Mutating a nanobody against a class I SAM-dependent methyltransferase

Target, a class I SAM-dependent methyltransferase: MSQSQKNSAAPNEKLSFLESLARDVALVLKSLGGSAHQNVVIDCVAAMKRNRGEPVAPDLRNAVVEAFERYSQWFTRPFGEGSMRWALIAEPG

Starting nanobody, numbered sequentially along the chain: QLQLVESGGGLVQAGGSMRLSCAASRNILLDVVGWHRQAPGKQRELVAKILLSSPNYADSVKGRFTISRDNTKNTVYLQMNSLKVEDTAVYYCAAESVPPLQTYWGQGTQVTVSS

Backbone model:
């Protein structure tokens, strides 16, 4: 198997935003010991964006949930469907 | 309540280095912790802040100062390299809760850079 390779697909503004968000979410989970309630993650991501001078969109909650669900190679619900707790299962490359 | 205690300040020659520490009385994992400075006759200004592992720096210190944290000691550090006379100030540690409900301040530590 080859070494992991970064995909070089053409940029998509929505997909690029969502991947960047998922990377921030992963950093938050790692920093919190590997798992957290999604509300804590949302608050931390908002704080990170403010610290970087980035805007905090009103739909951040929905975007974070979408990032969790779309990047299932990095995130899981350790207590199953309906739980609002998420865990990091692999770090982004 | 949160108490912040700064240490490590003092006198240093221009071009020298110094490390400041900010010890917190509780876990600061969910706080934005940073350093502000106030030179005589000037307004207090942000120097650097860190949330989790994500630092942010004022333009005037980028590349010379590094903020870091040790969660096992509830401590945040400011490594100051290539110091200039203009860096002379009282340096204050500050912590802001997440979400931003309260800000706590230390007593400050004097940093003096001589030419």
């Amino acid at each position: 198997m080859s070494q992991s390779q970064k995909n070089s697909a053409a940029p998509n503004e929505k997909l690029s935003f969502l991947e960047s968000l998922a990377r921030d979410v992963a950093l938050v989970l790692k920093s919190l010991g590997g798992s957290a309630h999604q509300n804590v993650v949302i608050d931390c991501v908002a704080a990170m964006k403010r610290n970087r001078g980035e805007p905090v969109a009103p739909d951040l909650r929905n975007a974070v949930v979408e990032a969790f669900e779309r990047y299932s190679q990095w995130f899981t619900r350790p207590f199953g469907e309906g739980s609002m707790r998420w865990a990091l299962i692999a770090e982004p490359g | 309540q949160l108490q912040l205690v700064e240490s490590g300040g003092g006198l240093v020659q221009a071009g020298g280095s110094m490390r400041l520490s900010c010890a917190a009385s509780r876990n600061i994992l969910l706080d934005v912790v940073g350093w502000h400075r106030q030179a005589p006759g000037k307004q207090r200004e942000l120097v650097a802040k860190i949330l989790l592992s994500s630092p942010n720096y004022a333009d005037s210190v980028k590349g010379r100062f590094t903020i870091s944290r040790d969660n096992t000691k509830n401590t945040v550090y400011l490594q100051m390299n290539s110091l200039k006379v203009e860096d002379t100030a009282v340096y204050y540690c500050a912590a802001e809760s997440v979400p931003p409900l309260q800000t706590y301040w230390g007593q400050g530590t004097q940093v003096t850079v001589s030419s």

All structures and binding outcomes here came from computation, not from experiment.

1. Introduced into the starting binder, which served as the first baseline, S54L/P99R/L101R compromised predicted affinity. The mutations put a hydrophobic side chain in CDR2 and two positive charges in CDR3. Neither the baseline nor the variant could be placed reliably on the target, so contacts could not explain the decline.

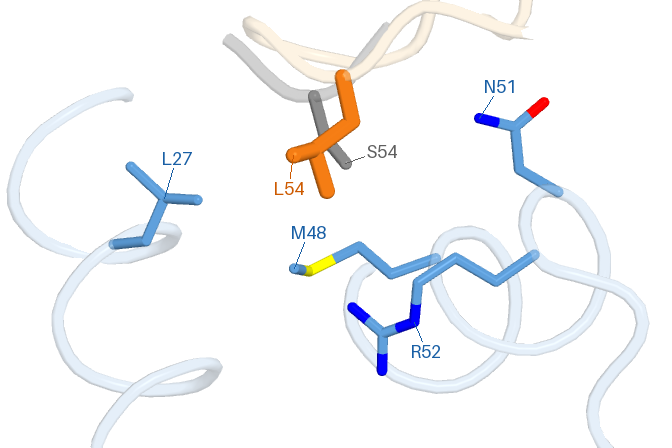
S54L is shown with target Leu27, Met48, Asn51 and Arg52, with the old side chain gray, the new one orange and target residues blue. Throughout, dashed lines are the polar contacts of just the one model drawn; the text counts only contacts that most of the models share.

2. The binder with L29G/L51V/N56L was predicted to underperform the baseline. Two of its leucines, in CDR1 and CDR2, became smaller, while a polar CDR2 asparagine became hydrophobic. Its position on the target remained uncertain, leaving no structural account of the result.

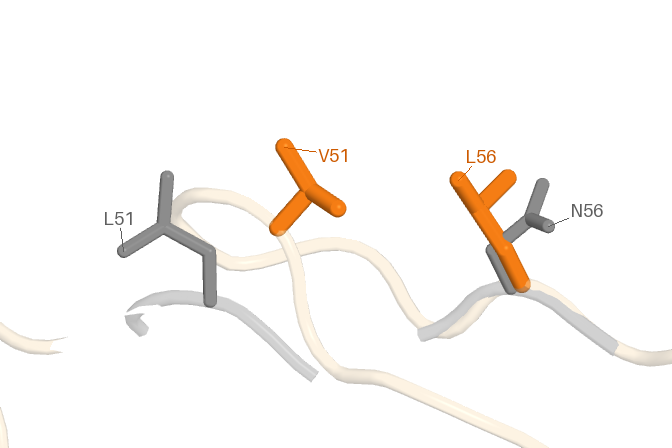
L51V/N56L is shown with the baseline superimposed on the variant's pose.

3. According to the structural model, L29S/L30N/L51Y decreased binding to the target. The binder exchanged two CDR1 leucines for small polar residues and a CDR2 leucine for a bulky aromatic one. Again, no dependable binding mode emerged from which to read a cause.

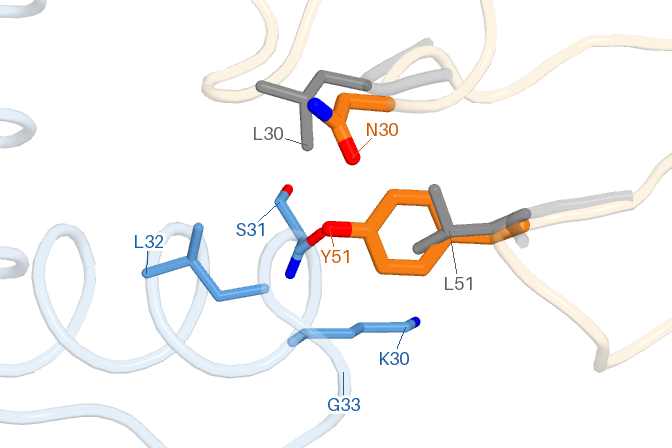
L30N/L51Y is shown with target Lys30, Ser31, Leu32 and Gly33, with the baseline superimposed on the variant's pose.

4. The computed effect of L30D/L52Y/N56Y on binding was detrimental. With an added negative charge in CDR1 and two new tyrosines in CDR2, the binder still had no well-defined interface. The starting sequence remained the baseline.

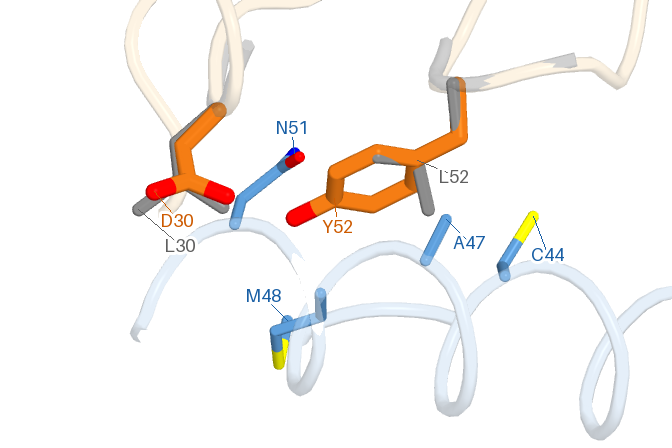
L30D/L52Y is shown with target Cys44, Ala47, Met48 and Asn51, with the baseline overlaid on the variant's pose.

5. For the S54L/P100T/L101R variant, predicted affinity rose sharply relative to the baseline. The binder now settled against a helical patch of the target. Its CDR2 Leu54 rested on target Leu27 and Met48, nonpolar partners better suited to leucine than to serine. In CDR3, Thr100 made no lasting contact, while Arg101 lay against target Arg50 despite their shared positive charge. Variant 1 had also carried S54L/L101R, so that pair did not guarantee a gain. Replacing the binder's rigid Pro100 may have let the loop adopt a better shape, P99R may have done harm in the earlier variant, or both. This variant became the baseline.

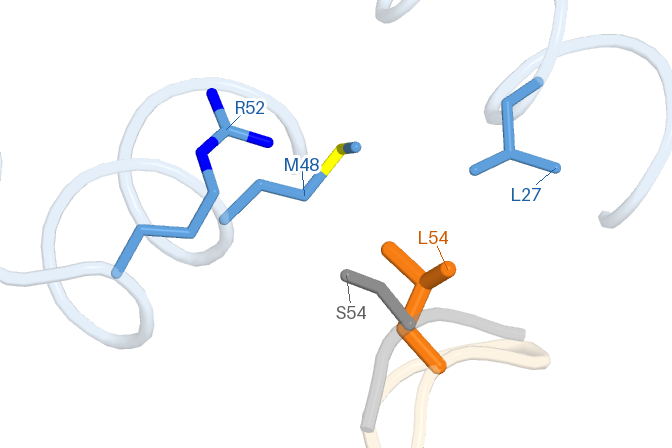
S54L is shown with target Leu27, Met48 and Arg52.

6. Introduced into this baseline, L29R/L54I/N56Y improved modelled affinity. Where binder Leu29 had made no steady contact, Arg29 hydrogen-bonded to the backbone of target Leu32, a role suited to a long side chain tipped with donors. Binder Ile54 kept the packing on target Leu27 and Met48, and the broad Tyr56 lay against target Asn51, which Asn56 had only grazed. Elsewhere, binder Leu52 gained packing on target Leu32, and binder Ser53 formed a hydrogen bond to target Ser31. Binder Leu30 and Val98 lost their packing on target Leu32 and Ala47, respectively. The gains apparently outweighed the losses, although no single mutation could be credited. All three were carried into the new baseline.

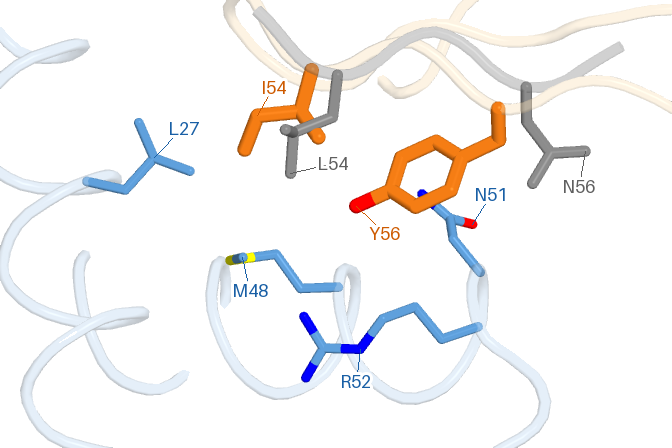
L54I/N56Y is shown with target Leu27, Met48, Asn51 and Arg52.

7. The binder with R29V/K49S/L52Q fell short of the baseline in predicted binding. Its Val29 could not replace the hydrogen bond to the target backbone, and its Ser49 kept the bond to target Asn51 without lysine's packing. Binder Leu52 had nestled among target Val28, Ser31, Leu32 and Cys44, whereas Gln52 reached only Ser31 and Leu32, suggesting that an amide suited this largely nonpolar spot poorly. Binder Val32 and Leu46 gained packing on target Asn51, but binder Leu30, Leu51 and Ser53 lost their respective contacts with target Val40, Ala47 and Ser31. The baseline was retained.

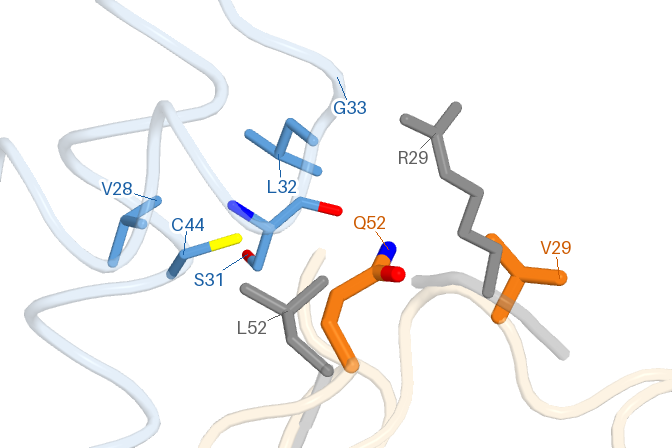
R29V/L52Q is shown with target Val28, Ser31, Leu32, Gly33 and Cys44.

8. According to the structural model, L30H/P99T/R101L decreased binding to the target. Binder His30 sat on target Val40 as leucine had, and binder Thr99 hydrogen-bonded to target Asp43, which proline had scarcely reached. Binder Leu101 removed the like charge beside target Arg50 but gave up most of the contact, while binder Val98 traded target Cys44 for Ala47. A new hydrogen bond and less repulsion would ordinarily look helpful, so the contacts did not clearly explain the outcome. Arginine's packing may have been worth more than its charge cost.

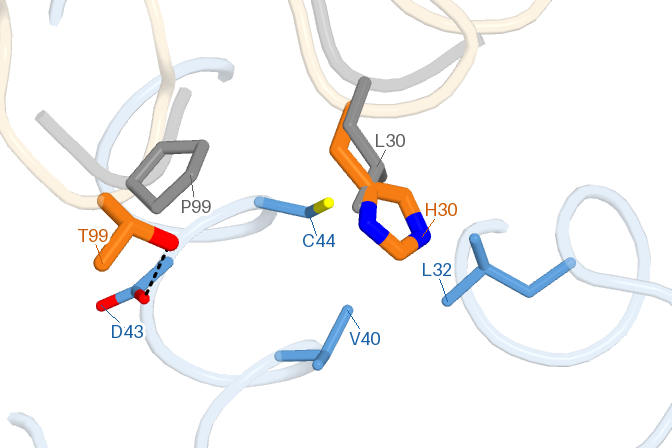
L30H/P99T is shown with target Leu32, Val40, Asp43 and Cys44.

9. The predicted effect of R29Y/S53G/Y56N on binding was strongly detrimental. Binder Tyr29 packed against target Leu32 and hydrogen-bonded to the backbone of both that residue and Ser31. Binder Asn56 maintained packing on target Asn51 and bonded to its backbone. The visible losses lay in the middle of CDR2, where Gly53 had no hydroxyl to bond with target Ser31 and neighbouring Leu52 came away from target Leu32. Glycine may have loosened the loop, but the contacts alone did not account for so large a drop.

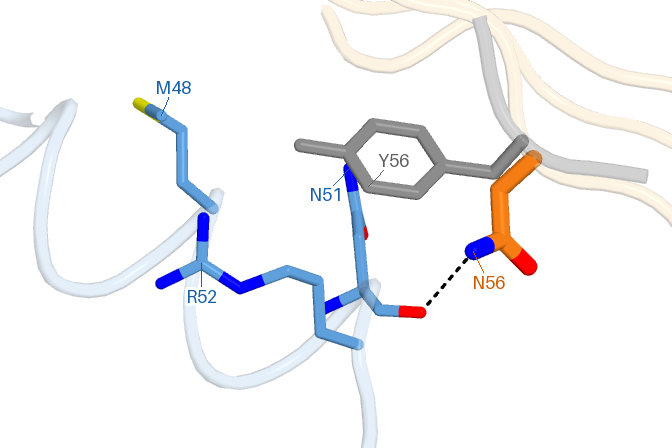
Y56N is shown with target Met48, Asn51 and Arg52.

10. For the S53N/I54F/Y56F variant, computed affinity stayed about level with the baseline. Binder Asn53 preserved the hydrogen bond to target Ser31, and binder Phe54 covered target Leu27 and Met48 while also reaching Ser31. Binder Phe56 rested on target Asn51 as tyrosine had, suggesting that this packing did not need the hydroxyl. Each replacement kept its predecessor's chemical role, a plausible reason for the tie. The mutations were not carried forward.

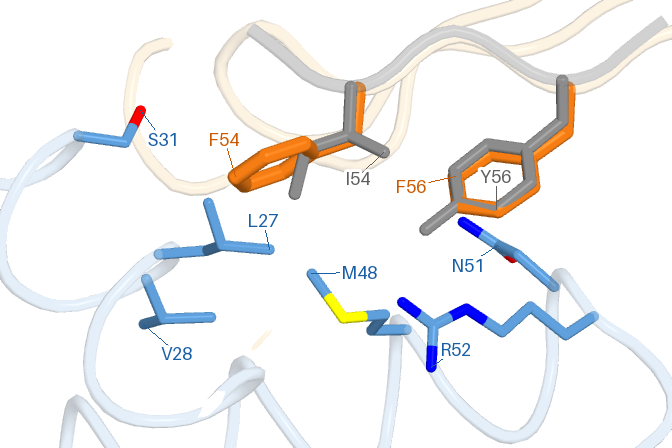
I54F/Y56F is shown with target Leu27, Val28, Ser31, Met48, Asn51 and Arg52.

11. Introduced into the binder, R29G/L51Y/R101S severely compromised predicted affinity. In the baseline, binder Leu51 lay on target Ala47 and Met48, while binder Arg29 and Arg101 engaged the target's Leu32 backbone and Arg50. The variant no longer had a reliable placement. Tyrosine may have been too bulky for the leucine's space, though removing both long arginines could also have contributed.

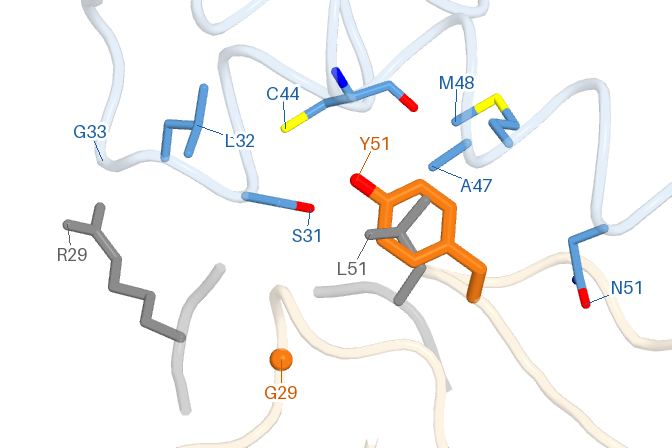
R29G/L51Y is shown with target Ser31, Leu32, Gly33, Cys44, Ala47, Met48 and Asn51.

12. The binder with S53N/Y56F/Q102E underperformed the baseline in the prediction. This time its Asn53 did not hold the hydrogen bond to target Ser31. Binder Phe56 packed against target Asn51 and Arg52, and binder Val98 gained target Ala47, while Glu102 in CDR3 found no steady partner. Variant 10 had shared S53N/Y56F without a penalty, so the difference lay in lacking I54F, adding Q102E, or both. The missing hydrogen bond was a possible cause, and it suggested that asparagine's fit at position 53 depended on the rest of the binder.

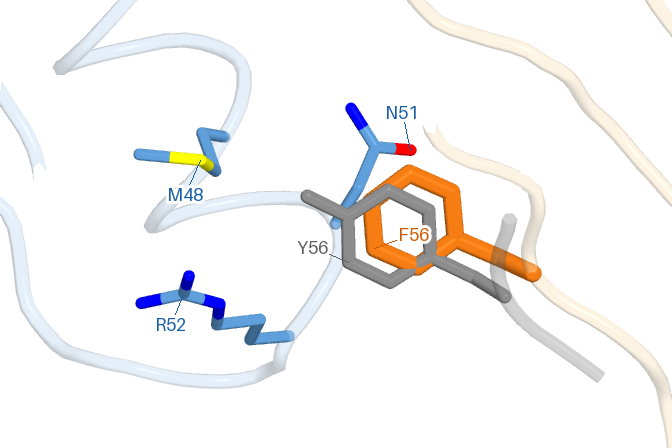
Y56F is shown with target Met48, Asn51 and Arg52.

13. According to the structural model, K49H/L51V/R101W greatly decreased binding to the target. Binder Lys49 had both packed against and hydrogen-bonded to target Asn51. The mutations replaced it and the similarly flexible Arg101 with rigid rings, and shortened the binder side chain facing target Ala47 and Met48. Any of these could have spoiled the fit, but the resulting complex was too uncertain to show which.

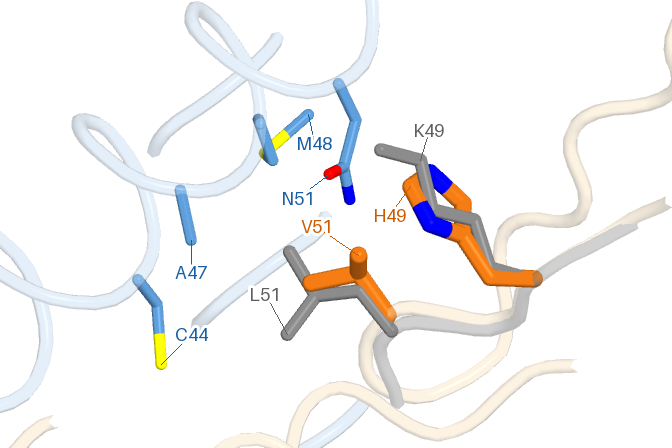
K49H/L51V is shown with target Cys44, Ala47, Met48 and Asn51, with the variant superimposed on the baseline's pose.

14. The modelled effect of V32Y/L51V/S53H on binding was highly detrimental. Binder Val32, in CDR1, had only brushed target Ala47 and Asn51, but a light contact need not mean room for a tyrosine. The variant also shortened the binder's Leu51 and put a ring in place of its small Ser53, the partner of target Ser31. No trustworthy binding mode remained, so crowding and lost packing were only possibilities.

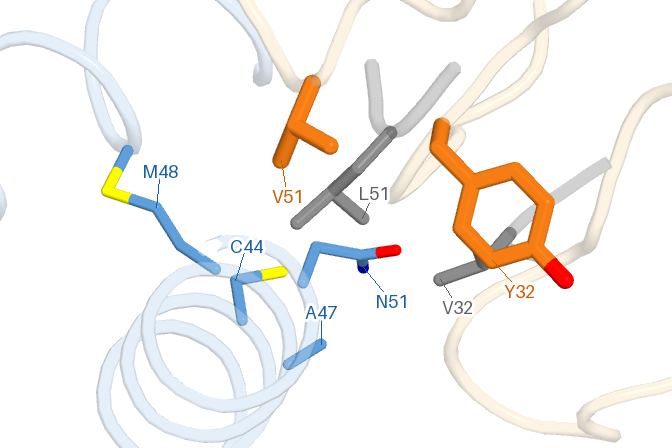
V32Y/L51V is shown with target Cys44, Ala47, Met48 and Asn51.

15. For the L52E/I54V/P99H variant, expected affinity fell far below the baseline. The binder lost its defined position on the target. Its Glu52 would have brought a charge among target Val28, Leu32 and Cys44, and stripping water from a carboxylate is costly without a compensating partner. That reading agreed with the decline of the Gln52 variant. However, the binder's shorter Val54, facing target Leu27 and Met48, or its His99, near target Asp43, might also have mattered.

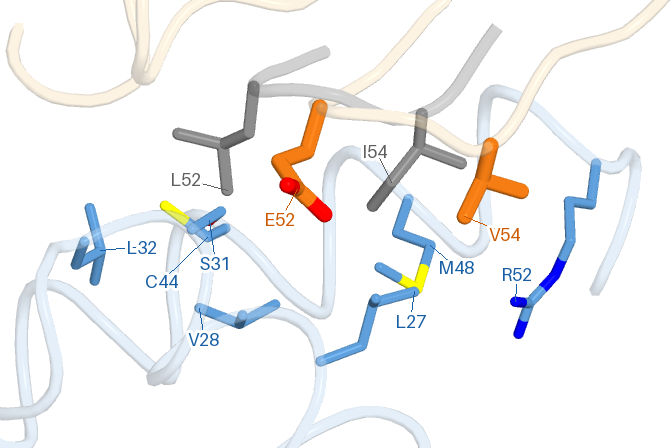
L52E/I54V is shown with target Leu27, Val28, Ser31, Leu32, Cys44, Met48 and Arg52.

16. The binder with K49Y/L51D/L52Y was predicted to underperform the baseline by a wide margin. It moved to a different part of the target, where its Tyr49 lay on target Ala10 and Pro11. Its Asp51 packed against target Ser16 and Phe17 and bonded to the Phe17 backbone, while its Tyr52 touched target Phe17 and hydrogen-bonded to Asp59. A charge and two large rings probably no longer matched the original nonpolar patch, and the new contacts did not appear to compensate.

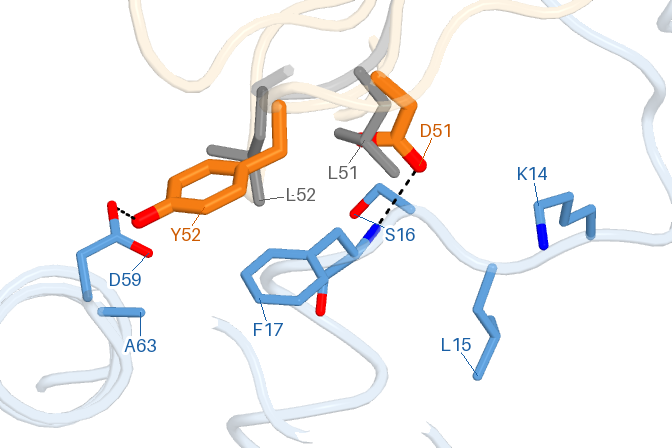
L51D/L52Y is shown with target Lys14, Leu15, Ser16, Phe17, Asp59 and Ala63, with the baseline overlaid on the variant's pose.

17. According to the structural model, L51V/Y56F/R101H sharply decreased binding to the target. The binder could not be positioned with confidence. Since Y56F had been compatible with the interface in variants 10 and 12, the likelier causes were the shorter side chains at binder positions 51 and 101. Valine is hydrophobic like leucine, but it may have lacked the reach to cover target Ala47 and Met48.

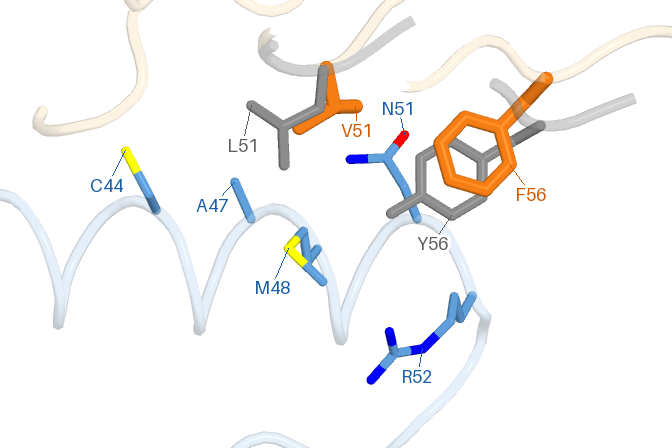
L51V/Y56F is shown with target Cys44, Ala47, Met48, Asn51 and Arg52.

The best design overall was variant 6, which differed from the start by L29R/S54I/N56Y/P100T/L101R. It had a confidently modelled interface and was predicted to bind far better than the starting nanobody.

Final sequence: QLQLVESGGGLVQAGGSMRLSCAASRNIRLDVVGWHRQAPGKQRELVAKILLSIPYYADSVKGRFTISRDNTKNTVYLQMNSLKVEDTAVYYCAAESVPTRQTYWGQGTQVTVSS

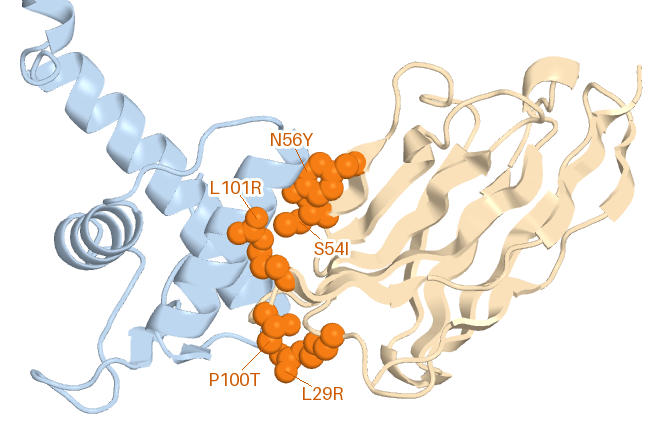
The whole final complex is shown with the target pale blue, the binder pale orange and the side chains that differ from the start as orange spheres.

The predictions favored a binder that laid a hydrophobic CDR2 across the target's helices. Binder Leu51 covered target Ala47 and Met48, and binder Leu52 sat among target Val28, Ser31, Leu32 and Cys44. At binder position 54, isoleucine, leucine and phenylalanine all reached target Leu27 and Met48.

Around this core, the favored binder had Lys49 and an aromatic residue at 56 against target Asn51, a small polar residue at 53 bonded to target Ser31, and Arg29 bonded to the backbone of target Leu32. Its Leu30 covered target Val40, and its Val98 lay on target Asp43 and Cys44. In CDR3 it also carried Thr100, without a steady contact, and Arg101, which packed against target Arg50 despite the like charge.

The predictions disfavored every variant that replaced binder Leu51, Leu52 or Arg101, as well as those that lost the hydrogen bond to target Ser31. Because the mutations came in groups, these preferences were inferences, but they pointed toward preserving the shape and nonpolar character of the CDR2 core before adding contacts around it.